# An antibody Fv against RsbW, substitution by substitution

The target was the bacterial serine-protein kinase RsbW: MKNIKNKIDKKLTIKSSTANLSTVRNFIKSSALECGFDEETTGKIILAVDEACTNIIKHAYNYSPDGEILVNVKFYNKKFSIIITDNGSSFDSSLIPEPNLEEYLKQKKVGGLGMFLMRKLMDQIKYSHPAKGKNRVTLVKYLS

The starting binder was an antibody Fv: VH: QITLKESGPTLVKPTQTLTLTCTVSGFSLLFINVHWIRQPPGKALEWLGVIMSKGRKEYNAAFMSRLTITKDNSKNQVVLTMNNMDPVDTATYYCAREIYGMEGLGYWGQGTLVTVSS VL: DIQMTQSPSSLSASVGDRVTITCKASQDIDGLLAWYQQKPGKAPKLLIYDASSRFTGVPDRFSGSGYGTDFTFTISSLQPEDIATYFCQQDYDSPLTFGQGTKLEIK

Folding the sequences together gives this model.
């Protein structure tokens, strides 16, 4: 019988190399399963986090392996939050395009990665700048 | 142009159920979370809850037992239902939407004053 | 719930003055704080999000700063149309909570 936790707050820091993504996957997997998510949903969360971290490595660090990525997982009130913070190049979050029905149908037919994938797999995605020189993306999934 | 507009009764008797409708334009409820907030006369704003783009809801625990938020994406409507109204629930009720992908309630309806009295 | 405490509760200032309002959170909220302007009988209007980012169309005399628990909102040169109540709001954790407001008047 699993020992399901109703509250966690865990942190992991990695360098901005794709070689470290397996460490992030294991961290997310153990955290999500510990909170009572099933294997299928845990897989969706991992895929969304992979996409978010890959975007940071590519766009914030321009594939430099010397950057840092902080991954913080929080869970309470059935809300699983993955908070990913970097010090890379600034990203103007106000330029994130708001989706419309025409673009949604186009992306749904073609299939795609990036923001569309994360939006499909997660319940919420939010970008923020919690301090000068820091970028943050927060991914939220609710336990059914 | 993004707009939100609250509609419904302006006078409700104690114990009755309040139903308010937020009609939106200029964006799709398929992609945007919508919040309900109220403001008692002369007092601070109180967050009631949110209905998310995918239909999940979060409620303020203080109101959770008598609060329901629903939506109809095709009608561009978000509906607030609050049971067992009391005179202390007299307030201006607002619907608001987030800045897409960010914090902050960037767009608000004009609000509707609901008075609860005998 | 995260409590948001504003100071002062009311303020009188002259046109052209620099106005400063503070907001304190009961716990660390990083920089996840917004500032709103509300004129009598009107809906709130977002001015600042993420502690320091101006929302679209907001004049640059409005600014914000802070991190953690202590936040500051500033009007660099007060204009007659800035008479309003100003309040902060945290979006760090549910439920969203608002400061009690600061009423700004021209003296």
């Amino acid at each position: 019988m699993k020992n399901i936790k109703n509250k966690i707050d865990k942190k992991l820091t990695i360098k901005s190399s794709t070689a470290n993504l397996s460490t992030v996957r294991n961290f997310i997997k153990s955290s999500a399963l510990e909170c009572g998510f099933d294997e299928e949903t845990t897989g969706k969360i991992i895929l969304a986090v992979d996409e978010a971290c890959t975007n940071i490595i590519k766009h914030a660090y321009n594939y430099s392996p010397d950057g840092e990525i902080l991954v913080n997982v929080k869970f309470y009130n059935k809300k699983f939050s993955i908070i990913i913070t970097d010090n890379g190049s600034s990203f103007d979050s106000s330029l994130i395009p708001e989706p419309n029905l025409e673009e949604y149908l186009k992306q749904k037919k073609v299939g795609g990665l990036g923001m569309f994938l994360m939006r499909k797999l997660m319940d919420q995605i939010k970008y923020s700048h919690p301090a000068k020189g820091k970028n943050r993306v927060t991914l939220v999934k609710y336990l059914s | 142009q993004i707009t939100l507009k609250e509609s419904g009764p302006t006078l409700v008797k104690p114990t009755q159920t309040l139903t308010l409708t937020c009609t939106v334009s200029g964006f799709s409820l398929l992609f945007i979370n919508v919040h309900w907030i109220r403001q008692p006369p002369g007092k601070a704003l109180e967050w009631l809850g949110v209905i998310m783009s995918k239909g999940r809801k979060e409620y303020n625990a203080a109101f959770m037992s008598r609060l329901t938020i629903t939506k109809d994406n095709s009608k561009n409507q978000v509906v607030l239902t609050m049971n067992n109204m009391d005179p202390v629930d007299t307030a201006t009720y607002y619907c608001a939407r987030e800045i897409y992908g960010m914090e902050g309630l960037g767009y608000w309806g004009q609000g509707t004053l609901v008075t609860v009295s005998s | 719930d995260i409590q948001m405490t504003q100071s002062p509760s009311s303020l009188s200032a002259s046109v052209g003055d620099r106005v400063t309002i503070t907001c304190k959170a009961s716990q660390d909220i990083d920089g996840l704080l917004a500032w709103y302007q509300q004129k009598p009988g009107k809906a709130p209007k977002l001015l600042i999000y993420d502690a320091s980012s101006r929302f679209t169309g907001v004049p640059d005399r409005f600014s914000g700063s802070g991190y953690g628990t202590d936040f500051t909102f500033t009007i660099s040169s007060l204009q007659p149309e800035d008479i309003a109540t100003y309040f902060c709001q945290q979006d760090y954790d549910s439920p969203l909570t608002f400061g009690q407001g600061t009423k700004l008047e021209i003296k």

The site combined a target strand running from Asp123 to Ser128, the loop after it and neighbouring strands with the helices and loops around Ser93, Glu98 and Arg119. Binder residues are marked HC for the heavy chain or LC for the light chain, and numbering is sequential along each chain rather than by an antibody scheme.

All structures and outcomes here were computed, with each variant judged at its predicted interface, and none was measured. Each round compared a variant with the working design, the best one up to that point.

## Round 1: LC Asp30 to Gly and LC Asp50 to Tyr

Changing LC Asp30 to Gly and LC Asp50 to Tyr seemed to hurt predicted binding severely. LC Asp30, in CDR-L1, had formed a salt bridge with target Arg136, whereas glycine made no lasting contact. In CDR-L2, the tyrosine still rested against target Ser128 but lacked the aspartate's hydrogen bond to the backbone of target His129.

Farther away, HC Glu58 lost its salt bridge with target Lys79. The missing polar contacts probably mattered, although neither substitution could be blamed alone. Both were set aside.

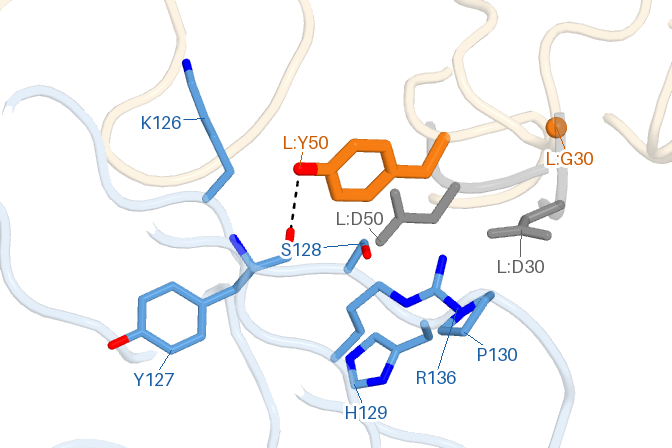
LC Asp30 to Gly and LC Asp50 to Tyr near target Ser128, His129 and Arg136, with old side chains in gray, new ones in orange and target residues in blue. The close-ups each come from a single predicted structure, whose polar contacts are dashed; the text counts only contacts that most of the models share.

## Round 2: HC Arg97 to Pro and LC Asp93 to Glu

With HC Arg97 to Pro and LC Asp93 to Glu applied, binding was expected to weaken sharply. HC Arg97, at the base of CDR-H3, had made a salt bridge with target Glu98, while LC Asp93 in CDR-L3 had touched and hydrogen-bonded to target Tyr76.

The variant could not be placed reliably on the target, so its contacts were unknown. Proline removes the charge and restricts the backbone, which may have disturbed the loop, but its effect was not isolated. The working design stayed as it was.

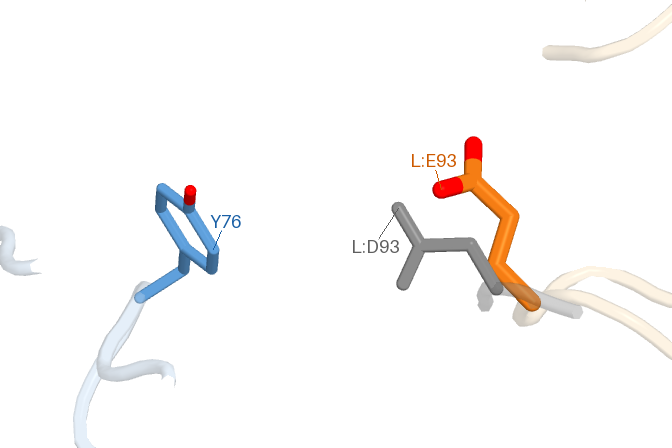
LC Asp93 to Glu beside target Tyr76.

## Round 3: LC Ser53 to Arg

With LC Ser53 to Arg in place, the Fv was predicted to bind better. The serine in CDR-L2 had no consistent partner. The longer, positively charged arginine formed a salt bridge with target Asp92, and it also lay against target His129 and hydrogen-bonded to it. Meanwhile, LC Asp93 lost its hydrogen bond to target Tyr76.

The added reach may have helped, though this comparison did not show that any one new contact was necessary. The variant became the working design.

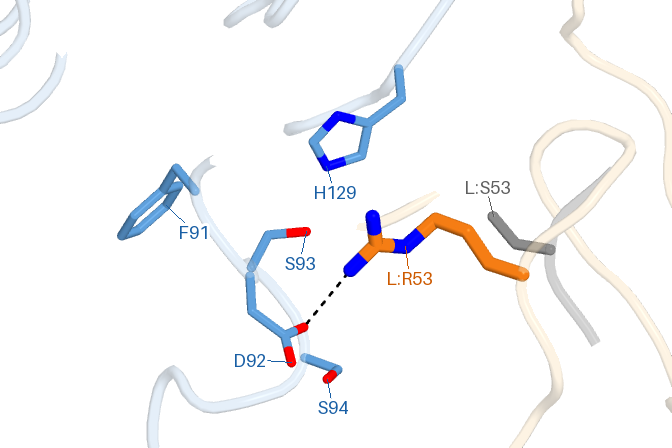
LC Ser53 to Arg with target Asp92 and His129.

## Round 4: HC Lys54 to Gln

HC Lys54 to Gln appeared to do great harm to modelled binding. From CDR-H2, the lysine had hydrogen-bonded to the backbone of target Arg119, Lys120 and Met122, at the end of a helix. Glutamine kept only the bond to Lys120, and several contacts elsewhere were rearranged.

The exposed carbonyl oxygens at a helix end suit a positive ammonium group, so a neutral amide was probably a poor replacement. Lysine was retained.

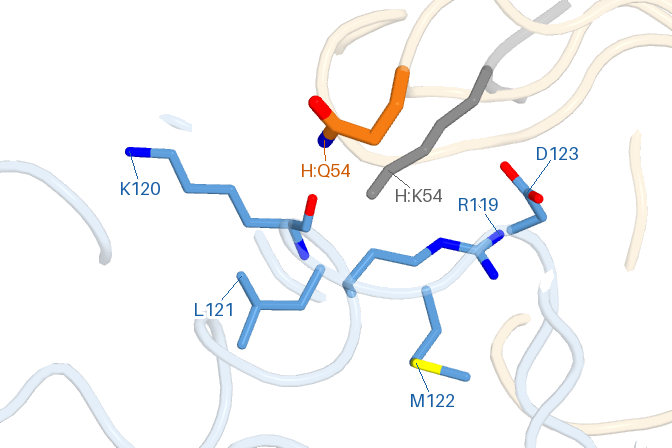
HC Lys54 to Gln beside target residues Arg119 through Asp123.

## Round 5: HC Tyr100 to Leu and HC Gly101 to Ala

When HC Tyr100 to Leu and HC Gly101 to Ala were applied, the computed hold on the target weakened greatly. In the starting complex, this CDR-H3 tyrosine had lain along target Ile96 to Pro99 and hydrogen-bonded to Arg119. Leucine instead touched target Ile96, Met115 and Arg119, bonding through its backbone to Glu98 and Arg119. Alanine touched target Tyr127 but lost the glycine's backbone-to-backbone hydrogen bond with it.

The binder also shifted, and HC Phe31 and HC Ile32 lost packing. The flat ring may have helped seat the loop, but the two substitutions were not separated. Neither was kept.

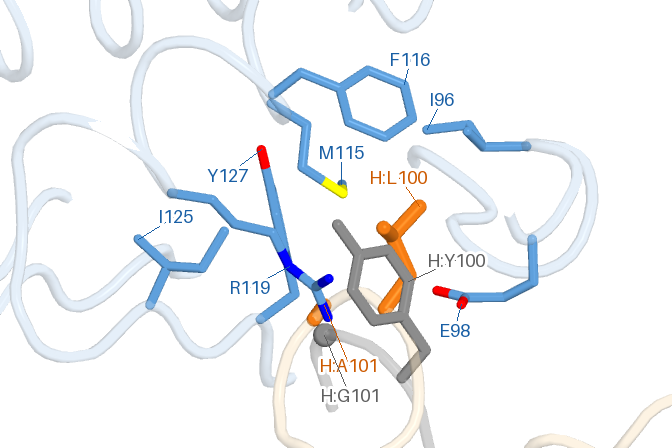
HC Tyr100 to Leu and HC Gly101 to Ala among target Ile96, Glu98, Met115, Arg119 and Tyr127.

## Round 6: HC Glu103 to Phe

Carrying HC Glu103 to Phe, the binder was predicted to hold the target better. This CDR-H3 glutamate had formed a salt bridge with target Lys126. Phenylalanine instead settled against target Lys126 and Ser128, and LC Asp50 gained contact with target His129.

A lysine offers a hydrocarbon stem as well as a charge. Since HC Glu98 already paired with that charge, covering the stem was plausibly worth more than a second acid. The substitution joined the working design.

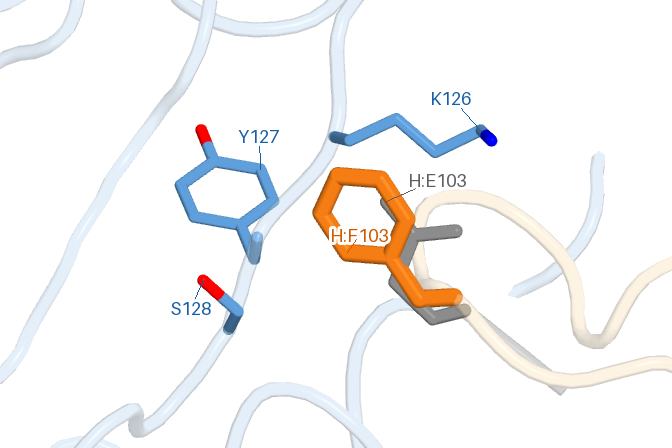
HC Glu103 to Phe with target Lys126, Tyr127 and Ser128.

## Round 7: HC Glu98 to Asp

HC Glu98 to Asp seemed to damage predicted binding badly. Both acids formed a salt bridge from CDR-H3 to target Lys126, and the only contact lost was the packing of HC Glu58 against target Tyr142.

The contacts did not explain so large a drop. Aspartate is one methylene shorter and may have reached the lysine with poorer geometry. Glutamate stayed.

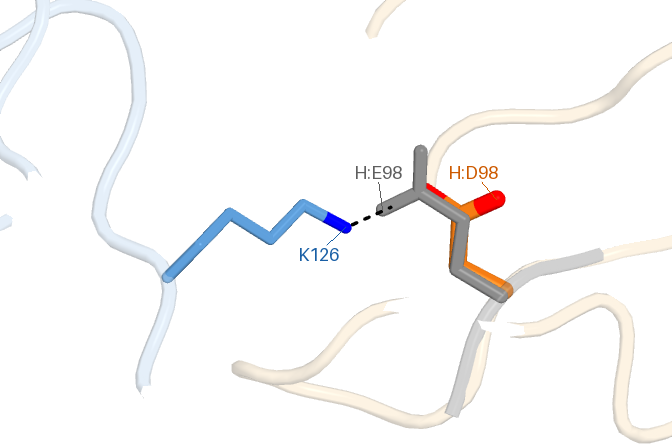
HC Glu98 to Asp beside target Lys126.

## Round 8: HC Gly101 to Gln and LC Gly31 to His

Once HC Gly101 to Gln and LC Gly31 to His were applied, binding was expected to strengthen. Glutamine preserved the backbone hydrogen bond with target Tyr127 and added packing against it. In CDR-L1, histidine gave up the glycine's backbone bond with target Pro130, but hydrogen-bonded to Ser128 and nestled against Ser128, His129, Pro130 and Arg136.

Both side chains apparently filled space that glycine had left open, outweighing losses such as the salt bridge from HC Glu58 to target Lys79. The credit belonged to the pair, and both were carried forward.

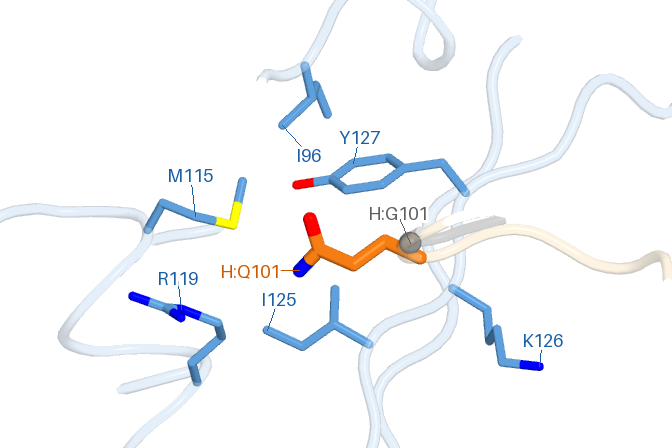
HC Gly101 to Gln among target Met115, Arg119, Ile125 and Tyr127.

## Round 9: HC Phe31 to Ile

With HC Phe31 to Ile in place, the modelled Fv bound about as well as before. The phenylalanine in CDR-H1 had touched target Pro99, Asn100 and Tyr104. Isoleucine kept Pro99 and Tyr104, and new contacts appeared elsewhere, including HC Ser28 against target Leu101.

This patch seemed to accept either hydrophobic shape. The working design kept phenylalanine.

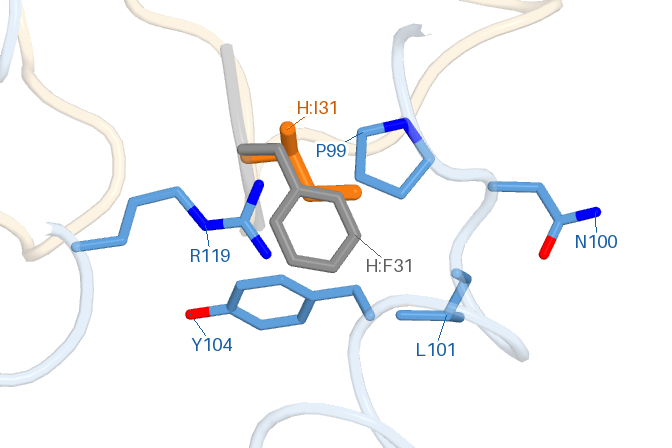
HC Phe31 to Ile with target Pro99, Asn100 and Tyr104.

## Round 10: HC Gln101 to Met

HC Gln101 to Met seemed not to matter for predicted binding. Methionine kept the backbone bond and packing with target Tyr127 and also reached Met115, Arg119 and Ile125. Elsewhere, LC Arg53 lost its salt bridge with target Asp92.

Broader contact therefore did not guarantee a better design, and the interactions that both residues shared may have been the useful ones. Glutamine remained.

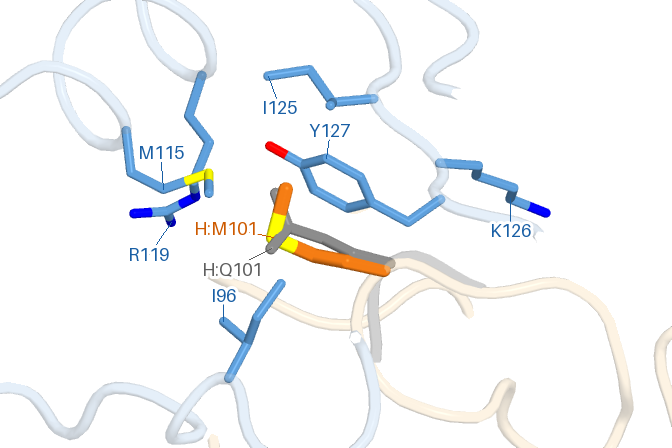
HC Gln101 to Met among target Met115, Arg119, Ile125 and Tyr127.

## Round 11: LC Arg53 to Thr

When LC Arg53 to Thr was applied, binding was expected to persist essentially unchanged. Threonine lost the salt bridge with target Asp92 and the packing against His129, and found no stable partner. However, HC Gln101 gained contact with target Ile125, and the backbone of HC Met102 bonded to target Lys126.

Those gains may have compensated, but the arginine's contacts were evidently dispensable. Why threonine matched arginine when serine had not was unclear from the contacts. Arginine stayed in the working design.

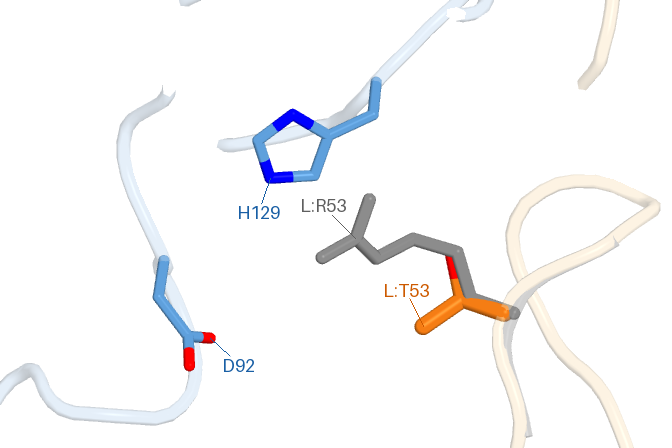
LC Arg53 to Thr near target Asp92 and His129.

## Round 12: HC Ile32 to Lys

With HC Ile32 to Lys, the Fv was predicted to bind worse. The isoleucine in CDR-H1 had rested against target Glu98. Lysine kept that contact and added a salt bridge to it, so the contacts alone did not account for the decline.

HC Arg97 already paired with the same glutamate, and a second positive charge may have cost more in repulsion and lost hydration than it returned. The substitution was dropped.

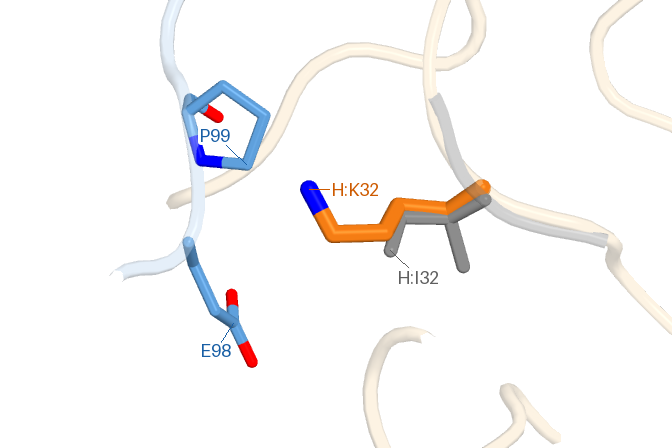
HC Ile32 to Lys beside target Glu98 and Pro99.

## Round 13: LC His31 to Leu and LC Asp93 to Ser

Together, LC His31 to Leu and LC Asp93 to Ser appeared to hurt computed binding. Leucine touched only target Pro130, losing the histidine's hydrogen bond to Ser128 and its wider packing. Serine lost both the hydrogen bond and the packing that aspartate had made with target Tyr76.

Either loss could have contributed, since each removed a polar partner for a target hydroxyl. Neither substitution was kept.

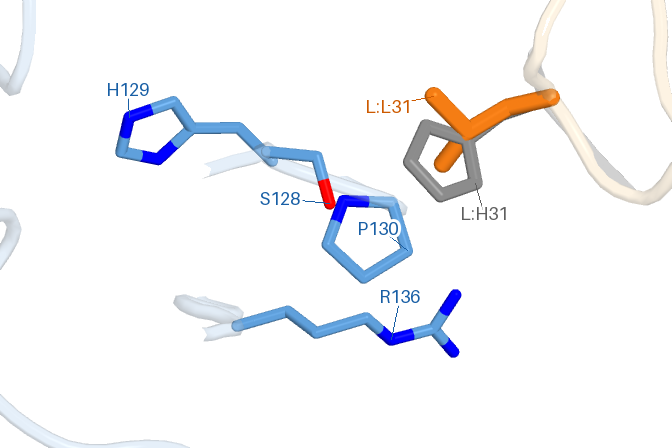
LC His31 to Leu with target Ser128, His129, Pro130 and Arg136.

## Round 14: HC Met52 to Ala and HC Glu58 to Trp

After HC Met52 to Ala and HC Glu58 to Trp, binding was expected to weaken. In CDR-H2, methionine had covered target Gln124 and Tyr142, which alanine no longer reached. Tryptophan leaned on target Tyr142 but lacked the glutamate's hydrogen bond to it.

Added bulk at one position apparently failed to make up for the lost packing and hydrogen bond, although the separate effects were unknown. The working design was unchanged.

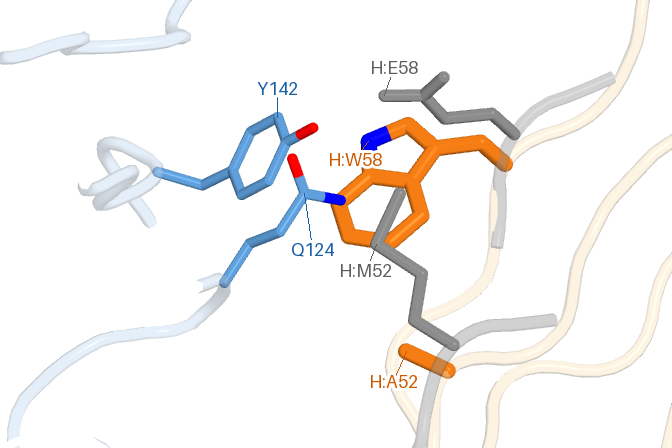
HC Met52 to Ala and HC Glu58 to Trp beside target Gln124 and Tyr142.

## The final design and what RsbW favored

The best design overall was the one from round 8: VH: QITLKESGPTLVKPTQTLTLTCTVSGFSLLFINVHWIRQPPGKALEWLGVIMSKGRKEYNAAFMSRLTITKDNSKNQVVLTMNNMDPVDTATYYCAREIYQMFGLGYWGQGTLVTVSS VL: DIQMTQSPSSLSASVGDRVTITCKASQDIDHLLAWYQQKPGKAPKLLIYDASRRFTGVPDRFSGSGYGTDFTFTISSLQPEDIATYFCQQDYDSPLTFGQGTKLEIK

It carried LC Ser53 to Arg, HC Glu103 to Phe, HC Gly101 to Gln and LC Gly31 to His. It was predicted to bind far better than the start, and its interface was modelled with confidence.

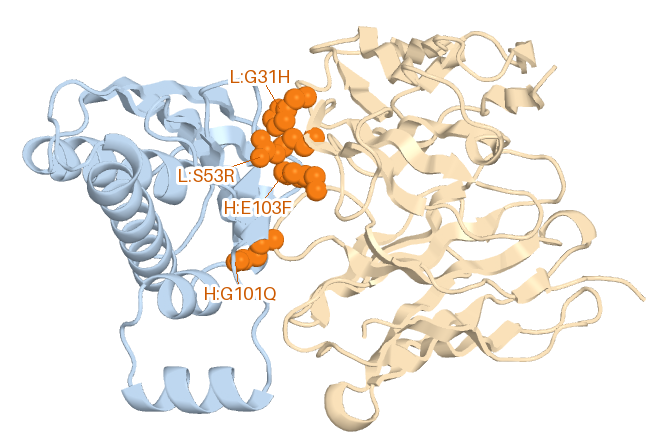
The whole final complex, with the target in pale blue, the binder in pale orange and side chains that differ from the start as orange spheres.

The predictions most clearly favored a lysine at HC 54 for the target backbone around Lys120, a full-length glutamate at HC 98 for target Lys126, and an aromatic ring at HC 103 against that same lysine. Paired substitutions gave less direct support to HC Arg97, HC Tyr100, HC Met52 and HC Glu58, to the aspartates at LC 30, 50 and 93, and to a histidine at LC 31 beside target Ser128.

There was latitude at HC 31 for phenylalanine or isoleucine, at LC 53 for arginine or threonine, and at HC 101 for glutamine or methionine, both of which kept the backbone bond to target Tyr127. The predictions argued against shortening or neutralizing the charged anchors, placing another positive charge beside target Glu98, and making CDR-H3 changes that unseat the binder.